User: The target is the archaeal hydrogenase maturation nickel metallochaperone HypA.

Target sequence: MAYRVPTDEILVASIAAAIRDMEMIGSQRQFTDLVRDELHHIDPKYGITEERVRRVAINAGLVRVDVKTRDTGEILDITMCPVCSSRLKQIRGETIYRKVATIAKECPICSFSMRATRLVPVRYTFYNAYPRRPISKRDEQRTL

Starting nanobody: EVQLVESGGGLVQAGGSLRLSCVASGITLRLFATAWYRQPPGNERDWVATIRAENLKYADSVKGRFTVSRDNAKNTLYLQMNSLEPEDTATYYCWDSFHQIWGQGTLVTVSS

Predicted complex (target, then binder):
């Protein structure tokens, strides 16, 4: 059966709803499943990928991400962030020949960084950028 | 169709100011991260600044001189550039990192 693709606005709202009462989510699968459940309250035909949930959540500022990586040993030559697909910024330093050279690359969106060799993400942990649990005086007193 | 159009570049003396605009269509700027990059003559594009929701970040070379802002009603990103230096001479690009779309760029030339 063909899946319906949510708009960016629907997806941003659904991600915010999925994480509203959570501080952290320890895997992409869990995160995507929670978001899919929210989307299915709107339309059970909605489909979503782990990559799109990750990219949208990071780019919209709904989460901060901690990334476990594997070092490939390959010389760093990529221009796009492997975590959120944003363009990497170059970190420059002066060489012994008084020329400026790129010594590292860093993502200006999610802060993922690499120095000499290309790193590959292998595990993500997502942290809610705006934890919802405000404590009101009424809430504090009701349980007593 | 997603499109970004920069404007506001020109020739300015050192110490002067310019305000660049980036008008977006086909995307909603308030939802995602958007950035300014610049390409000095003969060099690679360098990151200048990013706006994401409430969070603003700047390259060290422009902190205190450049300010990013967004007008959500006009779907427009701005770069206010003050205290311009000859080293700021570059083509300035608006970048939508989520859709991986560049504008055509606007040239800023700072004379000494």
């Amino acid at each position: 059966m063909a899946y319906r693709v949510p708009t960016d606005e629907i997806l941003v709202a659904s991600i915010a709803a999925a994480i509203r009462d959570m501080e952290m989510i320890g895997s992409q699968r869990q995160f995507t499943d929670l978001v899919r459940d929210e989307l299915h309250h709107i339309d059970p035909k909605y489909g979503i990928t782990e990559e799109r949930v990750r990219r949208v959540a990071i780019n919209a500022g709904l989460v901060r991400v901690d990334v476990k990586t594997r070092d490939t040993g390959e010389i760093l030559d990529i221009t796009m962030c492997p975590v959120c697909s944003s363009r990497l910024k170059q970190i420059r330093g002066e060489t012994i020949y008084r020329k400026v050279a790129t010594i590292a690359k860093e993502c200006p969106i999610c802060s993922f960084s690499m120095r000499a060799t290309r790193l590959v993400p292998v595990r993500y942990t997502f942290y809610n950028a705006y934890p919802r649990r405000p404590i009101s005086k009424r809430d504090e007193q009701r349980t007593l | 169709e997603v499109q970004l159009v920069e404007s506001g570049g020109g020739l300015v003396q050192a110490g002067g100011s310019l305000r660049l605009s980036c008008v977006a269509s086909g995307i909603t700027l308030r939802l995602f991260a958007t950035a300014w990059y610049r390409q000095p003559p003969g060099n690679e594009r360098d990151w200048v600044a990013t706006i994401r929701a409430e969070n603003l970040k700047y390259a060290d070379s422009v902190k205190g001189r450049f300010t990013v802002s967004r007008d959500n009603a006009k779907n427009t990103l701005y770069l206010q550039m003050n205290s311009l230096e000859p080293e700021d001479t570059a083509t300035y690009y608006c970048w939508d990192s989520f859709h991986q779309i560049w504008g055509q760029g606007t040239l800023v030339t700072v004379s000494s």

All structures and outcomes here are computed, with each substitution judged from a predicted interface rather than a measurement.

Numbering sequentially along each chain, what does R52Y in the nanobody's CDR2 do?

Model: It comes out behind in the prediction. In the parent, R52 hydrogen-bonds to the backbone of target I58 and I109 and lies against N59, A60, G61 and I109. The tyrosine mutant cannot be placed reliably on the target. A rigid ring probably cannot reproduce arginine's reach and hydrogen bonding.

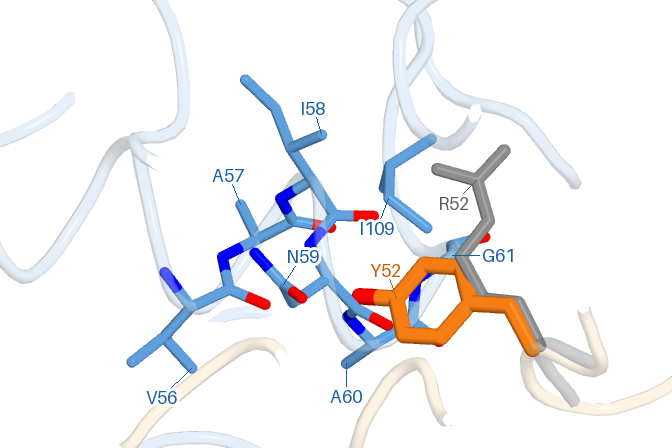
R52Y, overlaid on the parent's pose, near target I58, N59 and I109, with the old side chain gray, the new one orange and target residues blue. Each close-up shows one of several predicted models, with close polar atoms joined by dashes; some don't hold up in repeat predictions, and the text doesn't count them.

User: What about F32R, in CDR1?

Model: Predicted binding is weaker. F32 rests against target D8, V12, V56 and N59, and with arginine the binding mode becomes uncertain. Although D8 offers an opposite charge, the two valines plausibly make this patch better suited to a nonpolar ring.

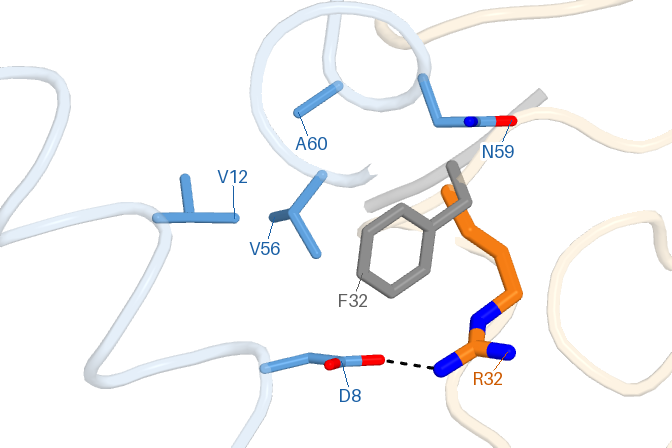
F32R with target D8, V12, V56 and N59.

User: And A33G, next door?

Model: This mutant falls behind the parent. A33 makes a backbone-to-backbone hydrogen bond with target N59 and touches I109, whereas the glycine version has no dependable predicted pose. Losing the methyl group may remove packing and loosen the backbone that makes the bond.

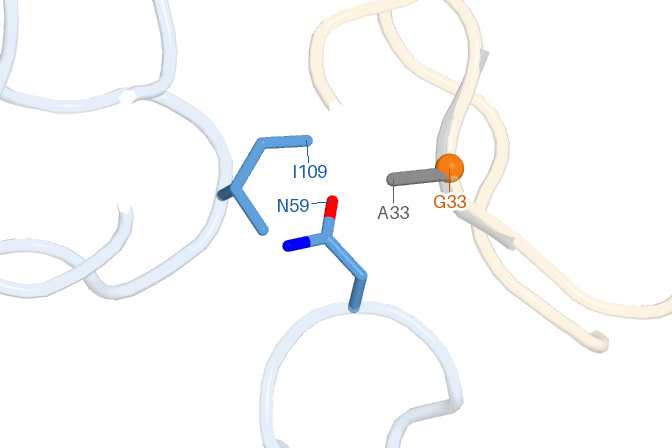
A33G beside target N59 and I109.

User: How does R52F fare?

Model: It also trails in the prediction, and its placement is unclear. Phenylalanine's side chain cannot donate the hydrogen bonds that R52 gives to the backbone of target I58 and I109. Together with tyrosine, this suggests that aromatic bulk is a poor replacement here.

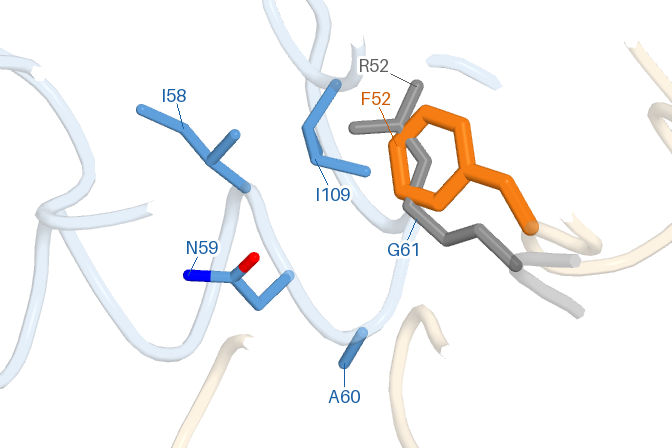
R52F among target I58, N59, A60, G61 and I109.

User: What happens with A33L?

Model: The prediction puts it behind, again without a trustworthy pose. With the backbone of binder residue 33 so close to target N59, leucine may lack room beside I109. Since glycine loses too, alanine seems about the size this spot accepts.

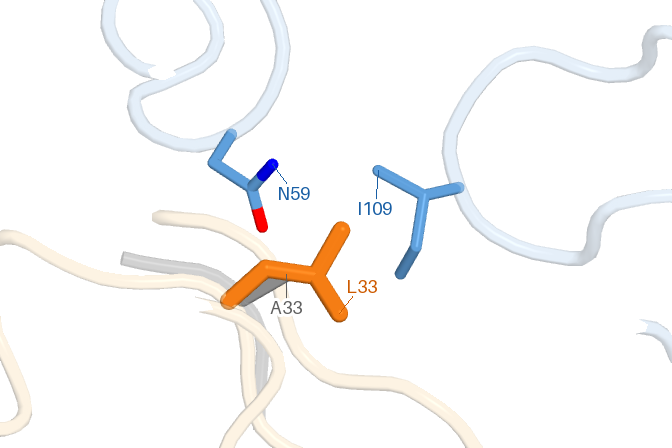
A33L, overlaid on the parent's pose, with target N59 and I109.

User: And T50V, in CDR2?

Model: It comes out ahead in the prediction and becomes the parent. T50 sits against target I109, while V50 only grazes P108 and I109. Elsewhere, binder F32 gains contact with target A60, and binder K57 hydrogen-bonds to the backbone of P108. Valine keeps threonine's shape but trades its hydroxyl for a methyl, which may suit these nonpolar neighbors, though such light contact hardly explains the gain.

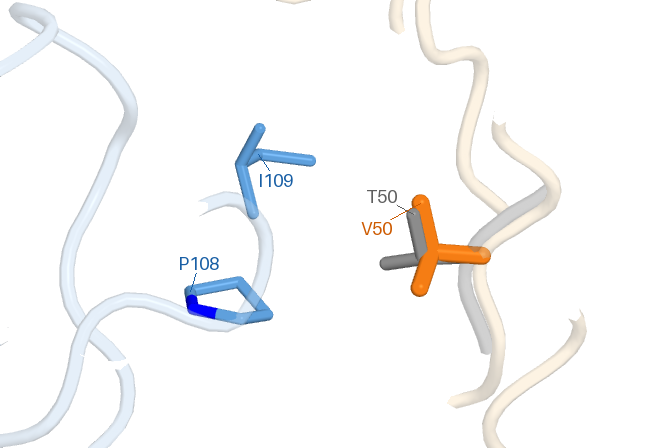
T50V next to target P108 and I109.

User: What does F32V do on that background?

Model: Predicted binding is much weaker. The parent's ring spans target D8, V12, V56, N59 and A60, and the valine mutant has no well-defined position on the target. Valine is hydrophobic too, but probably too short to cover that surface.

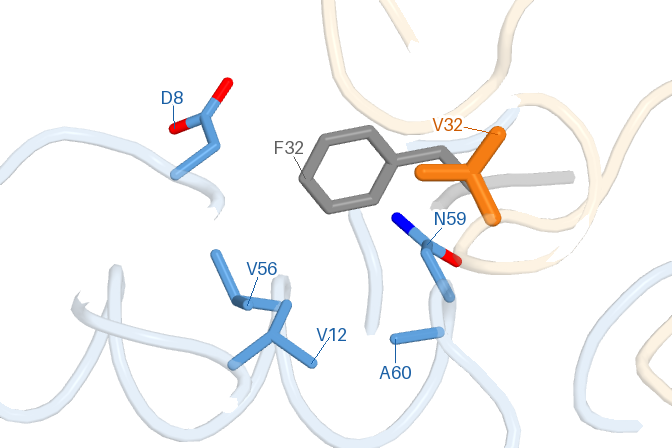
F32V with target D8, V12, V56, N59 and A60.

User: What about L31F, also in CDR1?

Model: It lands behind the parent. L31 leans on target D8, E9 and V12, and phenylalanine leaves the predicted arrangement in doubt. A larger, stiffer side chain may fit poorly against this helix.

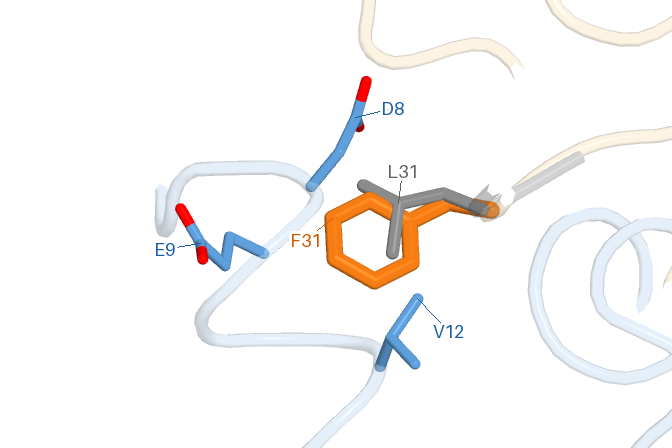
L31F near target D8, E9 and V12.

User: How about F98L, in CDR3?

Model: Predicted binding is much stronger, and this mutant is the new parent. Like F98, L98 hydrogen-bonds through its backbone to target R55 and contacts V56 and N59, but it also reaches D8, while its packing against R55 drops away in this model.

CDR1 changes its grip as well. Binder T28 gains a hydrogen bond to target E9, R30 loses its salt bridge to E9, and L31 leaves E9 and V12. The smaller leucine may let both loops settle better against the target's helices.

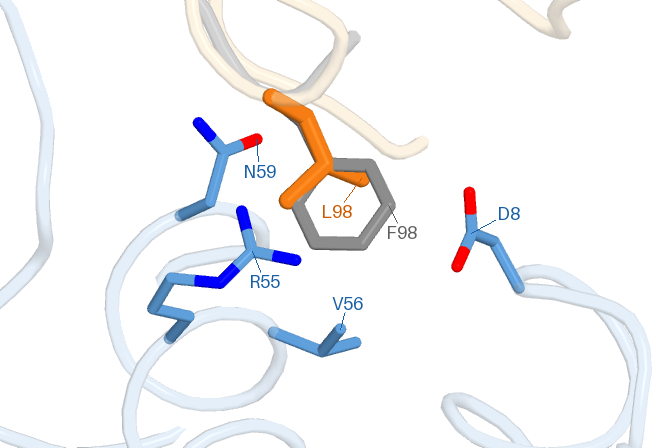
F98L, with the old binder overlaid on the new pose, beside target D8, R55, V56 and N59.

User: What is the effect of R52S?

Model: It falls far behind in the prediction, with no reliable docking. Serine can hydrogen-bond, but it is probably too short to bridge the backbone of target I58 and I109 or to cover N59, A60 and G61 as arginine does.

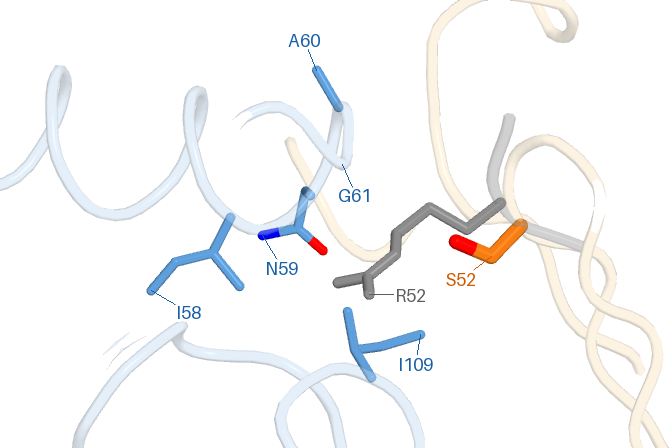
R52S with target I58, N59, A60, G61 and I109.

User: And F32M?

Model: This one is behind the parent. F32 now contacts target D8, V12 and A60, of which methionine retains only D8. Binder L98 also loses D8, although binder A33 gains a backbone-to-backbone hydrogen bond with N59. A flexible chain apparently covers this patch less well than a flat ring.

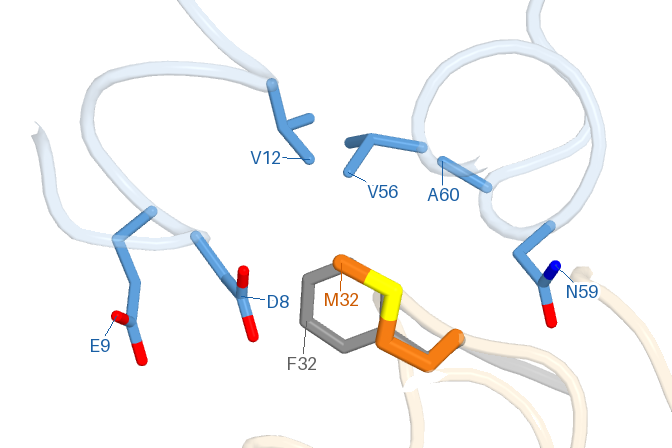
F32M near target D8, V12 and A60.

User: What does E54Y do in CDR2?

Model: It weakens predicted binding. In the parent, E54 forms a salt bridge with target R142 and lies against R142 and L144, at the end of the chain. Tyrosine makes no consistent contact with the target, so losing the charge pair is a plausible cause.

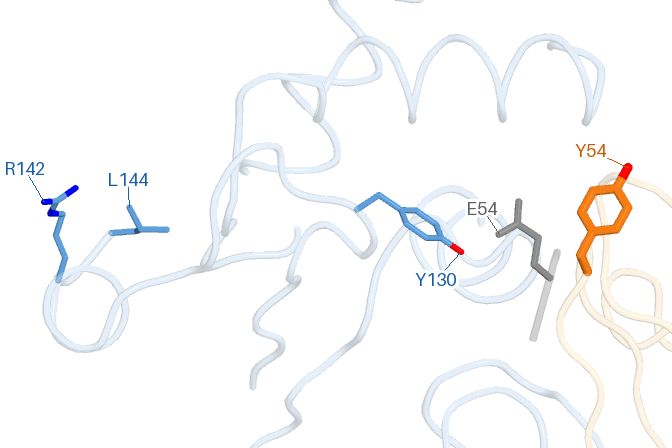
E54Y with target Y130, R142 and L144.

User: And R52K?

Model: The prediction is about level, and the parent keeps arginine. Lysine retains the hydrogen bond to the backbone of target I109 and the contact with N59, but gives up the bond to I58 and the packing against A60, G61 and I109. Binder S97 picks up I109, while binder K57 loses its bond to P108. Given the ring and serine results, a long, flexible, positively charged donor seems to be what matters.

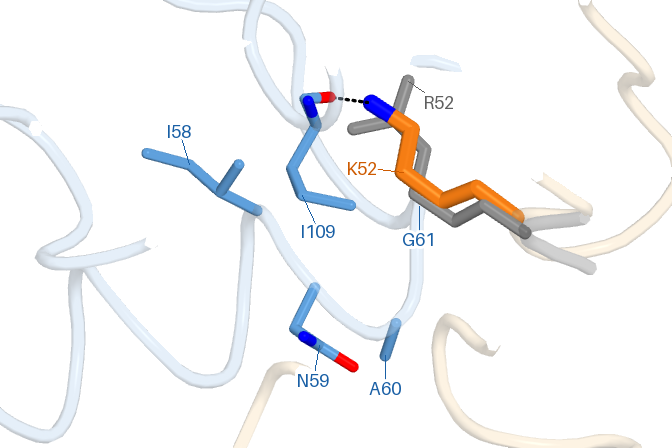
R52K among target I58, N59, A60, G61 and I109.

User: How does Q100D, in CDR3, compare?

Model: It comes out ahead in the prediction and is carried forward. Q100 touches target M80 and hydrogen-bonds to the backbone of S85. Aspartate exchanges these for a salt bridge with target R87, a charge pairing that likely drives the gain.

Binder F32, W95 and S97 also gain contact with target E9, P108 and I109, respectively. Meanwhile, binder Y37 stops resting on R87, and binder W47 and K57 lose their interactions with P108.

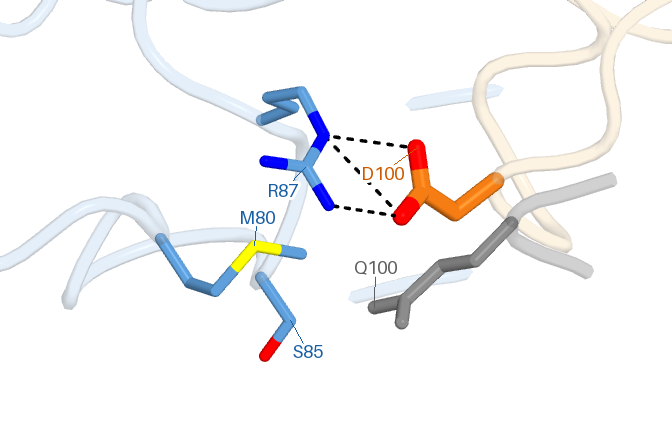
Q100D with target M80, S85 and R87.

User: What about F32L?

Model: Predicted binding weakens. In this parent, F32 lies across target D8, E9 and V12, but leucine reaches only D8. Binder A33 also loses target I109, and binder L98 loses D8. As with methionine, a nonpolar side chain without the ring seems to leave the patch underfilled.

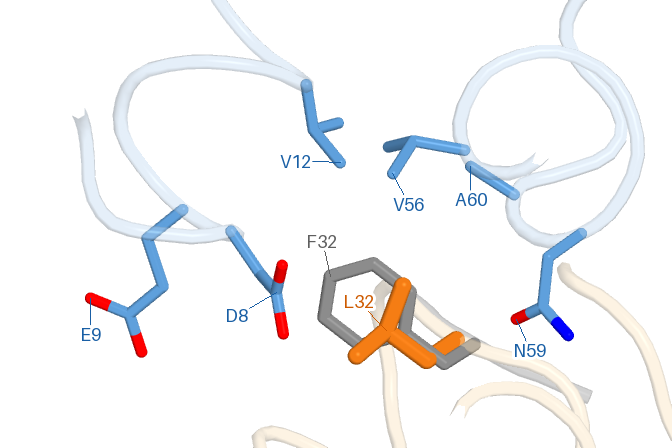
F32L near target D8, E9 and V12.

User: And F32H?

Model: The histidine mutant trails the parent. It merely brushes target D8 and N59, without phenylalanine's contacts to E9 and V12. Binder T28 loses its hydrogen bond to E9, binder W95 shifts from target P108 to I109, and binder W47 regains P108. This ring is perhaps too small and polar for the site.

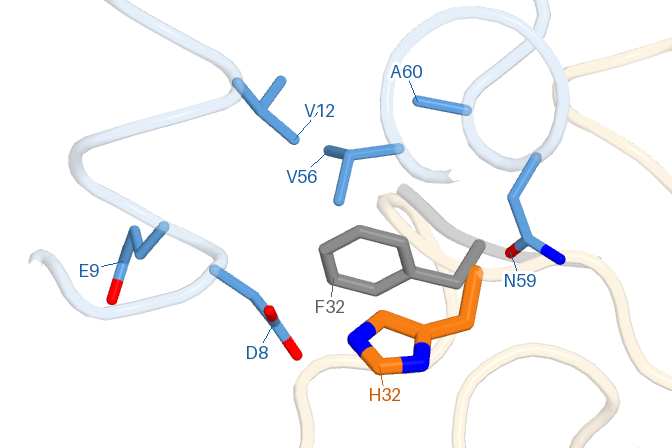
F32H with target D8, E9, V12 and N59.

User: What does F32W do?

Model: It comes out far behind in the prediction. Tryptophan keeps target D8 and V12 and exchanges E9 for A60. Binder E44 loses its salt bridge to target R92, and binder W95 loses P108, while binder W47 and K57 regain P108. The hydrogen bond from binder A33 to N59 becomes backbone-to-backbone. The larger ring may nudge the whole nanobody, but these contacts do not fully explain so large a drop.

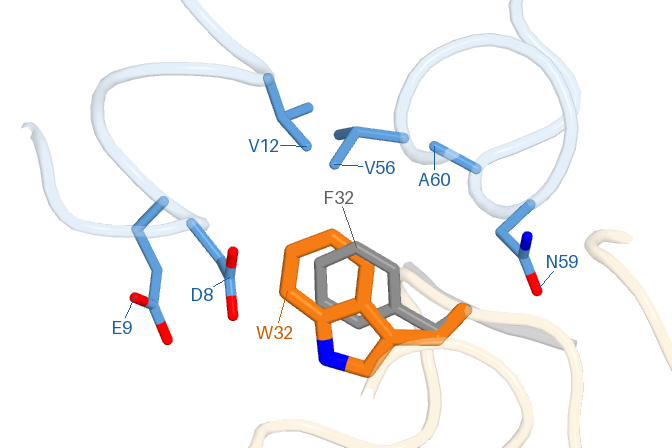
F32W beside target D8, E9, V12 and A60.

User: Which design is best overall?

Model: The one carrying T50V/F98L/Q100D. Its predicted binding is much stronger than the starting nanobody's, and its interface is modelled with confidence.

Final sequence: EVQLVESGGGLVQAGGSLRLSCVASGITLRLFATAWYRQPPGNERDWVAVIRAENLKYADSVKGRFTVSRDNAKNTLYLQMNSLEPEDTATYYCWDSLHDIWGQGTLVTVSS

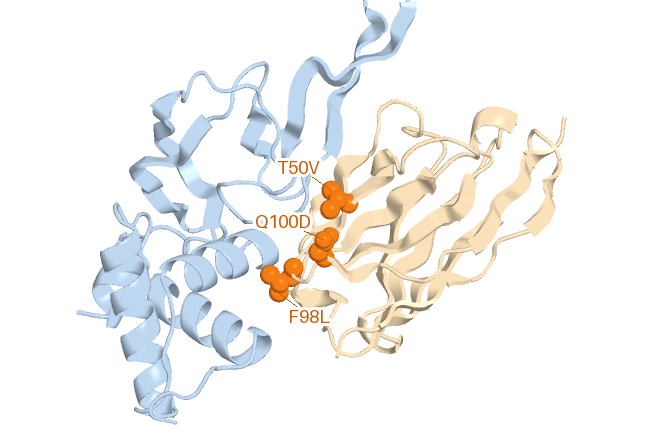
The final complex, with the target pale blue, the binder pale orange and the side chains that differ from the start as orange spheres.

User: What does this target want from a binder?

Model: On the helical surface around target D8, E9, V12, V56 and N59, the predictions favor nonpolar side chains of closely matched size: phenylalanine at binder position 32 and leucine at 98. Alanine is preferred at 33, where the backbone bonds to target N59, and valine at 50, near P108 and I109.

They also favor a long, positive hydrogen-bond donor at binder position 52, arginine or lysine, directed at the target backbone around I109. Aspartate at 100 complements target R87, and glutamate fares better than tyrosine at 54, although its contact with R142 is not part of the final predicted interface. Binder T28, E44, W47, K57, W95, S97 and H99 also contact the target there, but no mutant tests them.

The predictions argue against rings or serine at 52, glycine or leucine at 33, and phenylalanine at 31. At 32, they disfavor every replacement tried, most strongly the small valine and the bulky tryptophan.